# Side-chain changes in a minibinder against S-adenosylmethionine decarboxylase

The target is the S-adenosylmethionine decarboxylase proenzyme from Bacillaceae.

Target sequence: MDTLGHHIVSDLWGCNVRKLINKTYLENELVSAAEKSGATVCGVFFHEFSPQGISGVVILAESHLSVHSFPEHGYASIDIYTCGRHVQPELAIQYLYSSLEAKYNNCRELVRGIKPENV

Starting binder sequence: GRAELDALFDAAYDRIEEIYRFMLSNLGPRPFVRTVVFEFPSPDPDDPSISEFEFTFSLVDPDQTVAERAAQVEAQYRDAVAGLRAFRARYN

Computed backbone of the complex, before any changes:
Amino acid sequence: MDTLGHHIVSDLWGCNVRKLINKTYLENELVSAAEKSGATVCGVFFHEFSPQGISGVVILAESHLSVHSFPEHGYASIDIYTCGRHVQPELAIQYLYSSLEAKYNNCRELVRGIKPENV
Amino acid sequence: GRAELDALFDAAYDRIEEIYRFMLSNLGPRPFVRTVVFEFPSPDPDDPSISEFEFTFSLVDPDQTVAERAAQVEAQYRDAVAGLRAFRARYN
Repeated sequence: MDTLGHHIVSDLWGCNVRKLINKTYLENELVSAAEKSGATVCGVFFHEFSPQGISGVVILAESHLSVHSFPEHGYASIDIYTCGRHVQPELAIQYLYSSLEAKYNNCRELVRGIKPENV
Repeated sequence: GRAELDALFDAAYDRIEEIYRFMLSNLGPRPFVRTVVFEFPSPDPDDPSISEFEFTFSLVDPDQTVAERAAQVEAQYRDAVAGLRAFRARYN
């Protein structure tokens, strides 16, 4: 097997706007989501934009989990890349779907890192 | 090589089953769509492009019972496996 990981992007629509503008809340929830997936958190960086919106990343031993909130649309873009069979990234997405009180979750998964024969 | 191609197909079958079992453990009423894309080398050895197989699990009807949700997920699993088998036939 020459694949290196699974990349899942999720569109969460109809989120609770008060949660989407709260940097500390989002930071705590993404860390919690990562931990529920079985991943190990190594570090975080979150930036709050003016007048609103937050971008954040949680660095994992297994790769990353990120968020971009768009409070004006009630929308959060979630991105999780994981490697290793012990991590279940769908648990992180499901946690955030619930905690952000989103009404709709549309996600796509791409299996990444297929090693070409000649490299 | 052939062994590496077979391993990619085995991984795809395993992932479809893993998602299926996850869906069966999570039959809640909240709308959910999950699309999965697997990349394979082209079946034409002279074509350097990537060939893709895609399948979707979805539970979006709020009026479904739990039994109906389970039946839909099972049907989607069967469709995904059958689709992957048909896709694989392009490689001989």

All structures and outcomes come from predicting and comparing interfaces, not from measurement.

## Round 1: F22L and F38L

With F22L and F38L, predicted affinity is diminished relative to the starting design. Beforehand, Phe22 in the binder's first helix rests against target Glu90 and Leu91, and Phe38 in its first strand against target Val111. Afterwards, the binder cannot be placed reliably. Leucine may cover these surfaces less well than a ring, although either change could be responsible. Both are discarded.

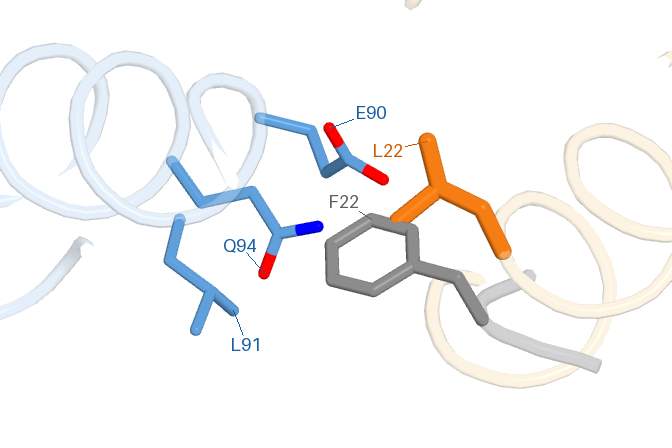
F22L beside target Glu90, Leu91 and Gln94, with the old side chain gray, the new one orange and target residues blue. Dashes in these pictures mark polar contacts in a single prediction; the text goes by what most predictions agree on, which may be fewer bonds.

## Round 2: V33W

The verdict on V33W is poorer predicted binding, so valine stays. Binder Val33, in the first strand, forms backbone hydrogen bonds with target Asn105 and Cys107. The tryptophan variant yields no dependable complex, perhaps because so large a ring disturbs this strand pairing.

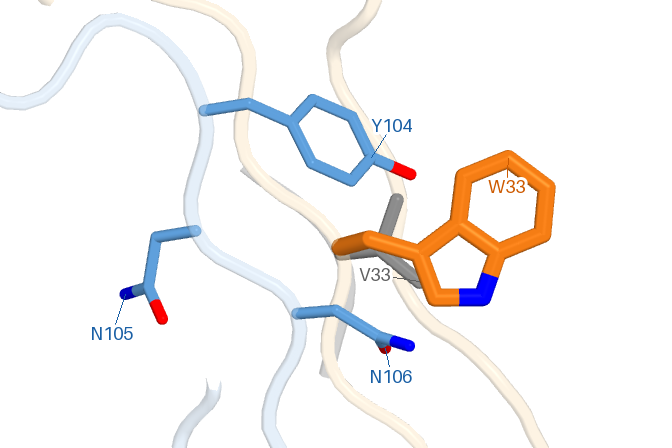
V33W with target Tyr104, Asn105 and Asn106.

## Round 3: F32W and V36A

Set against the starting design, F32W with V36A is computed to be about equivalent and is not kept. In the binder's first strand, Trp32 retains phenylalanine's contacts with target Asn105 and Cys107 and adds Ile93, Gln94 and Tyr97. Binder Ala36 only grazes target Glu109, which valine lies against. A gain may offset a loss, or neither may matter much.

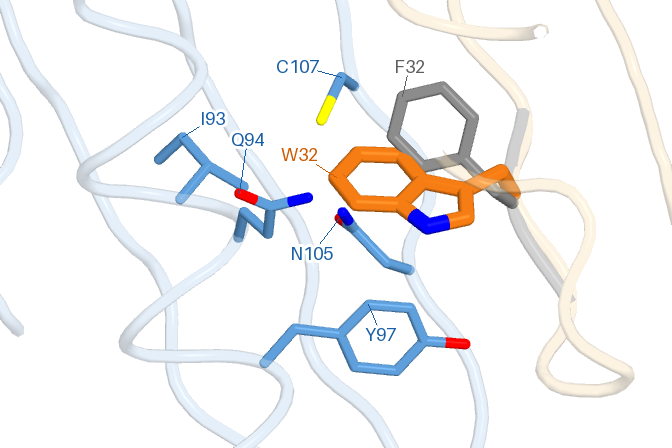
F32W among target Ile93, Gln94, Tyr97, Asn105 and Cys107.

## Round 4: R21N and R30Q

Predicted binding with R21N and R30Q worsens, and both are dropped. The binder's helical Arg21 has no lasting target contact, whereas its loop residue Arg30 lies against target Tyr97 and hydrogen-bonds to the backbones of Tyr97 and Ala102. The variant's placement is uncertain. Losing the reach and hydrogen-bond donors of Arg30 is the likelier cause, though it is not tested alone.

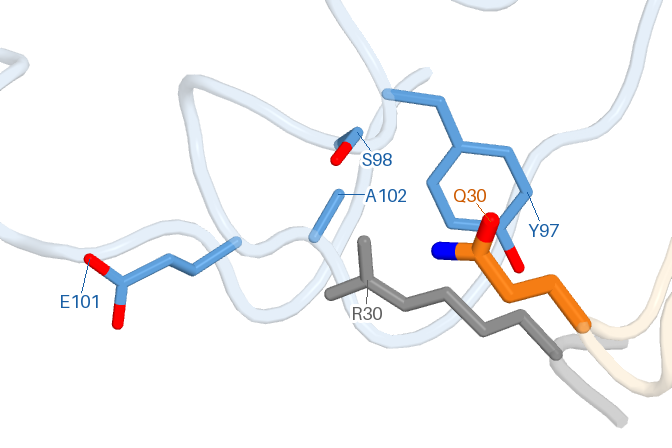
R30Q near target Tyr97, Ser98, Glu101 and Ala102.

## Round 5: N26T and F32M

The N26T and F32M form of the binder is predicted to grip the target about as tightly as the starting design. The hydrogen bond from binder loop residue Asn26 to target Gln94 fades to a faint contact. Binder Met32 merely brushes target Tyr97 and Asn105, replacing phenylalanine's packing against Asn105 and Cys107. Neither original side chain seems essential, but both remain.

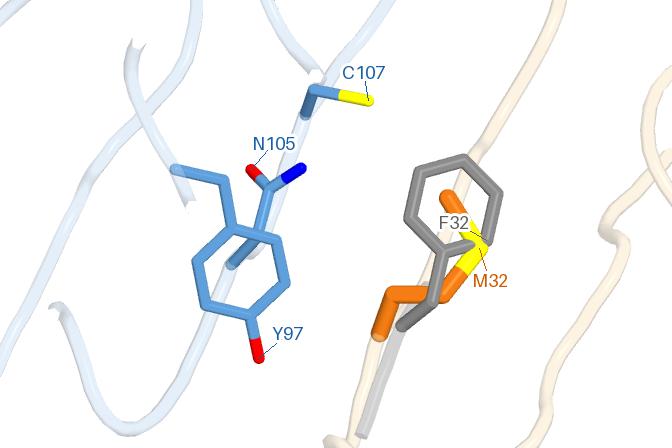
F32M with target Tyr97, Asn105 and Cys107.

## Round 6: I19L

With I19L, predicted affinity is retained, and the change is not adopted. At this position in the binder's first helix, both hydrophobic isomers scarcely reach target Glu109. Binder Phe32 gains a contact with target Tyr97, without evident benefit.

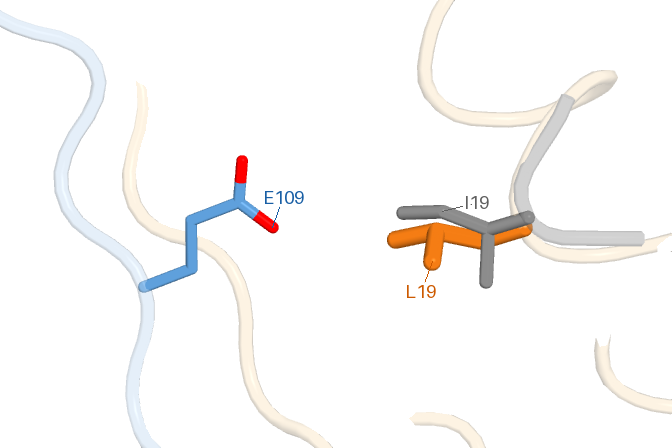
I19L beside target Glu109.

## Round 7: V36R and V37I

The net result of V36R and V37I is far poorer predicted binding, and both are rejected. Binder Val36 sits against target Glu109, while Val37 pairs with the backbones of target Glu109 and Val111 and contacts Leu110. Arginine might seem a natural partner for glutamate, yet no trustworthy binding geometry emerges. Added bulk may keep the paired strands apart.

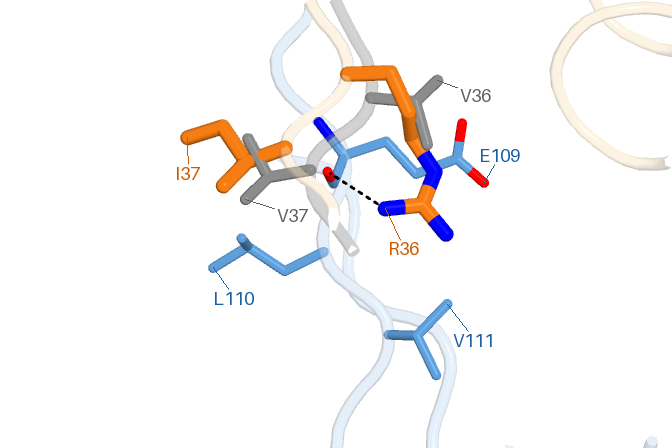
V36R and V37I opposite target Glu109, Leu110 and Val111.

## Round 8: I19H and V33L

Compared with the starting design, I19H with V33L is modelled as roughly equivalent, and neither is carried forward. Binder His19 turns a marginal contact with target Glu109 into a hydrogen bond. Binder Leu33 preserves the backbone pairing and adds packing against target Asn106. Position 33 thus appears to accept leucine more readily than tryptophan, though the extra contacts bring no clear gain.

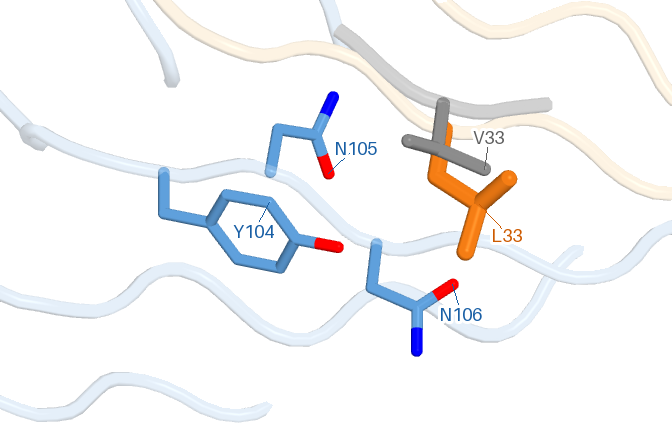
V33L alongside target Tyr104, Asn105 and Asn106.

## Round 9: F38H and E54M

Modelled binding with F38H and E54M weakens, so the starting design stands. Histidine makes the binder ring next to target Val111 more polar, and methionine cannot form the salt bridge that Glu54, in the binder's second strand, makes with target Arg108. Either could matter, but the complex is too uncertain to show new contacts.

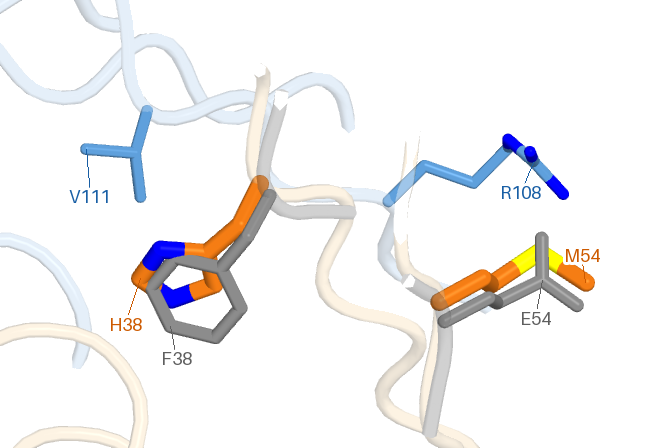
F38H and E54M with target Arg108 and Val111.

## Round 10: E18R and R34W

The E18R and R34W form is predicted to grip the target far more tightly and becomes the best design so far. In the binder's first helix, Glu18 places a negative charge near target Glu90. Arg18 instead forms a salt bridge with it and a hydrogen bond to the backbone of target Val87.

In the binder's first strand, Arg34 forms salt bridges with target Glu90 and Glu109 and contacts Cys107. Trp34 gives up those bridges but settles against target Ile8, Glu90, Ile93 and Cys107 while hydrogen-bonding to Glu109. An indole plausibly suits this hydrophobic patch with its acidic rim, although its contribution cannot be separated from the charge reversal.

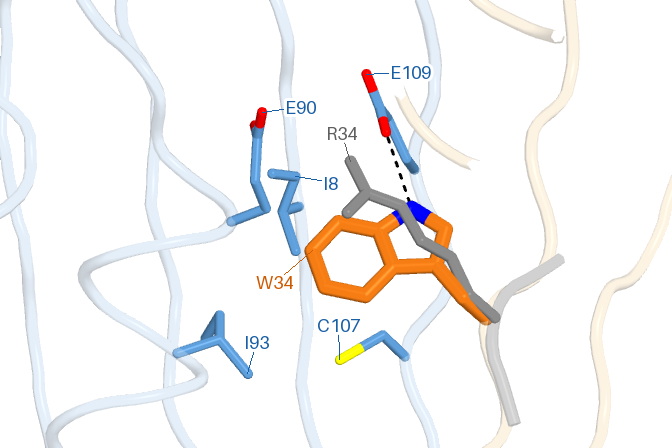
R34W among target Ile8, Glu90, Ile93, Cys107 and Glu109.

## Round 11: I19L and E39Q

With I19L and E39Q, predicted affinity improves over the best design so far, and both are kept. Binder Leu19 lightly touches target Glu90 instead of Glu109. In the binder's first strand, Gln39 keeps glutamate's contact with target Leu110 but loses Ile114, while Trp34 gains packing against target Glu109. The earlier neutrality of I19L hints that removing the negative charge helps, but its surroundings have since changed.

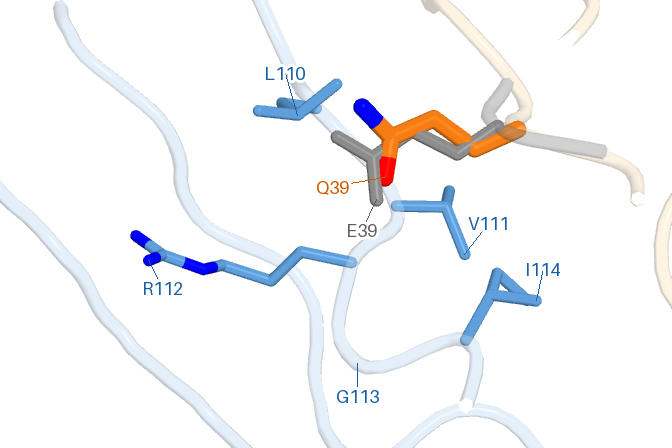
E39Q beside target Leu110 through Ile114.

## Round 12: R18Y

For R18Y, the conclusion is poorer predicted binding, and arginine stays. In the best design so far, binder Arg18 now hydrogen-bonds to the backbone of target Arg85, close to that residue's like charge. Tyr18 instead hydrogen-bonds to target Gln88 and Glu90, so local contacts do not explain the decline. Losses elsewhere may contribute: binder Glu4 leaves target Met1, and binder Phe22 leaves target Leu91.

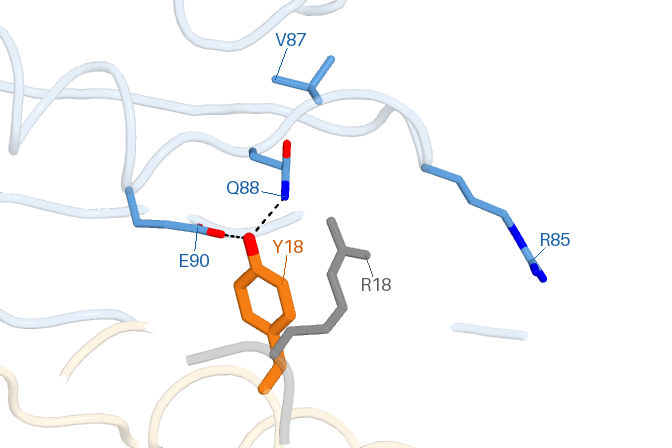
R18Y with target Arg85, Val87, Gln88 and Glu90.

## Round 13: R30F and W34D

Against the best design so far, R30F with W34D is computed to be far worse and is discarded. No reliable complex results. Phenylalanine cannot supply binder Arg30's side-chain hydrogen bonds to the target backbone. Aspartate at binder position 34 removes the large ring and brings negative charge toward target Glu90 and Glu109. Both are plausible causes.

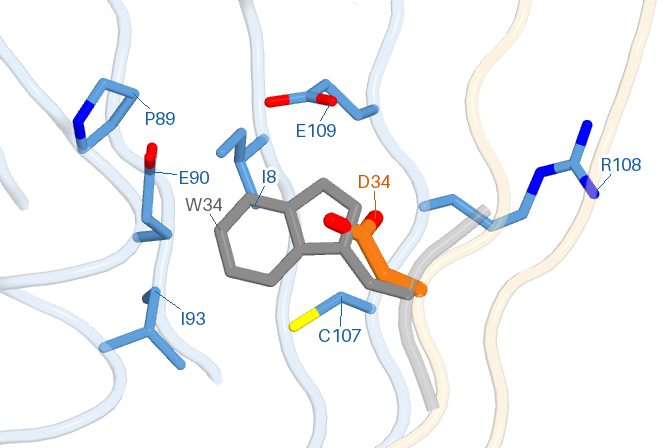
W34D with nearby target residues, including Ile8, Glu90, Ile93, Cys107 and Glu109.

## Round 14: E4Y and V36H

Predicted binding with E4Y and V36H worsens sharply, and neither is kept. In the binder's first helix, Tyr4 trades glutamate's contact with target Met1 for packing and a hydrogen bond at Lys115. Binder His36 adds a hydrogen bond to target Glu109, but target Val111 loses both its backbone pairing with binder Val37 and its contact with binder Phe38. This fraying probably outweighs the new bonds.

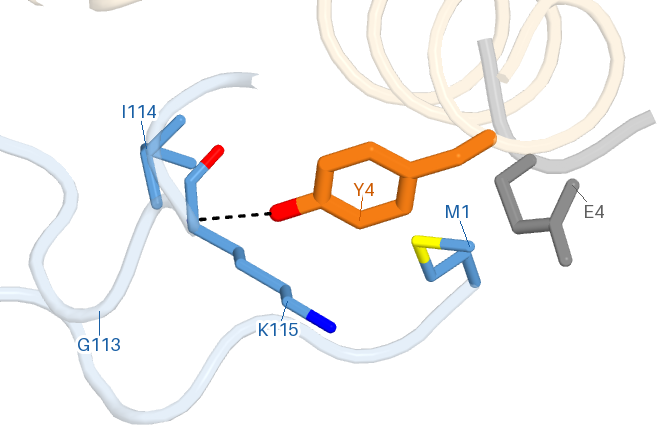
E4Y near target Met1, Gly113, Ile114 and Lys115.

## Round 15: V36Y

The V36Y form is expected to hold the target far less tightly and is rejected. Binder Tyr36 keeps valine's contact with target Glu109 and adds Val111, while binder Phe22 loses target Leu91. These contacts hardly explain so large a drop. Together with the alanine, arginine and histidine variants, however, the result suggests that position 36 has little room for bulk.

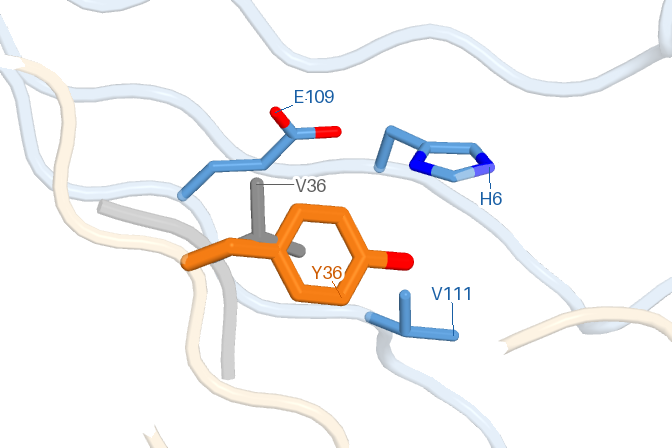
V36Y with target His6, Glu109 and Val111.

## Round 16: P31R and F32W

With P31R and F32W, predicted affinity stays near that of the best design so far, which is retained. In the binder's loop, Arg31 keeps proline's contacts with target Tyr97 and Tyr104 and adds a backbone hydrogen bond with Asn105. Binder Trp32 additionally reaches target Gln94. However, binder Arg30 loses its hydrogen bonds to target Tyr97 and Ala102, possibly cancelling the gains.

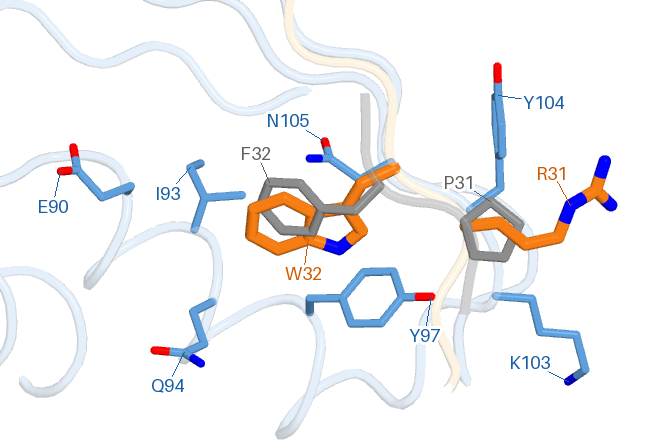
P31R and F32W with target residues including Ile93, Gln94, Tyr97, Tyr104 and Asn105.

## Round 17: F55A

The upshot of F55A is improved predicted binding, and it is kept. Neither phenylalanine nor alanine at this position in the binder's second strand makes a persistent target contact. Elsewhere, binder Arg15 gains packing against target His6, and binder Gln39 against target Ile114. The effect is presumably indirect, perhaps a small adjustment of the binder's fold.

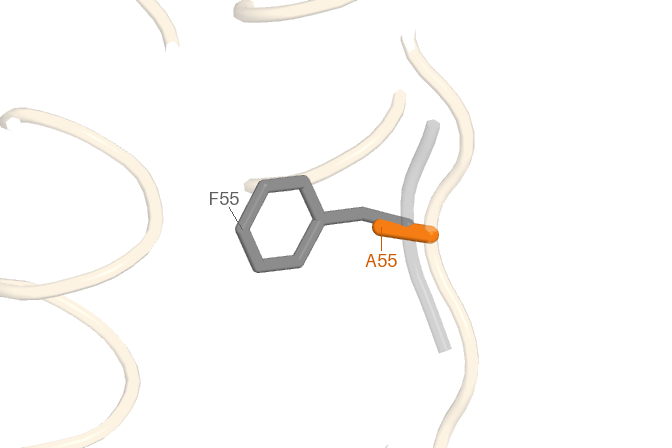
F55A, with no target residue close enough to be drawn.

## The resulting design

The best design overall carries E18R, I19L, R34W, E39Q and F55A. Its interface is modelled with confidence, and it is predicted to bind far better than the starting design.

Final binder sequence: GRAELDALFDAAYDRIERLYRFMLSNLGPRPFVWTVVFQFPSPDPDDPSISEFEATFSLVDPDQTVAERAAQVEAQYRDAVAGLRAFRARYN

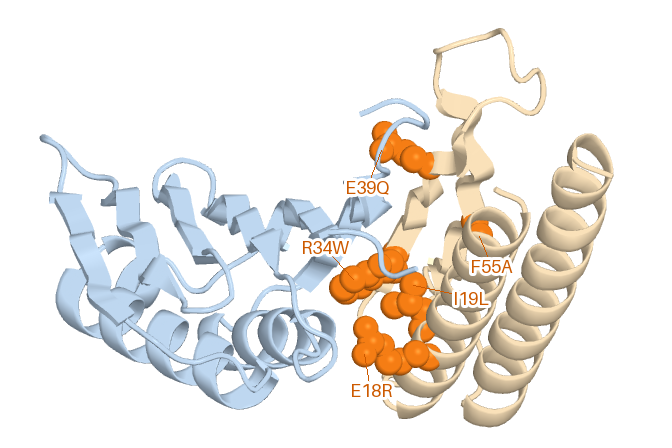
The final complex, with the target pale blue, the binder pale orange and side chains that differ from the start as orange spheres.

## What the target wants from a binder

The predictions favor a binder strand whose positions 31, 33, 35 and 37 pair with the target backbone from Asn105 to Val111. Along it, they favor tryptophan at 34, covering target Ile8, Ile93 and Cys107 and hydrogen-bonding to Glu109, together with arginine rather than glutamate or tyrosine at helix position 18. They prefer a small side chain at 36 and valine or leucine at 33.

The favored binder also keeps Arg30 against the target backbone, Arg15 by target Glu90 and Glu109, Glu54 by target Arg108, phenylalanines at 22 and 38, and neutral glutamine at 39, although none of these is tested alone. Alanine at 55 helps without touching the target, while positions 19, 26 and 32 appear tolerant.

The predictions chiefly argue against bulk at binder position 36 and tryptophan at 33. Paired changes also suggest avoiding acidic side chains facing target Glu90 and Glu109, and new contacts that come at the expense of strand pairing.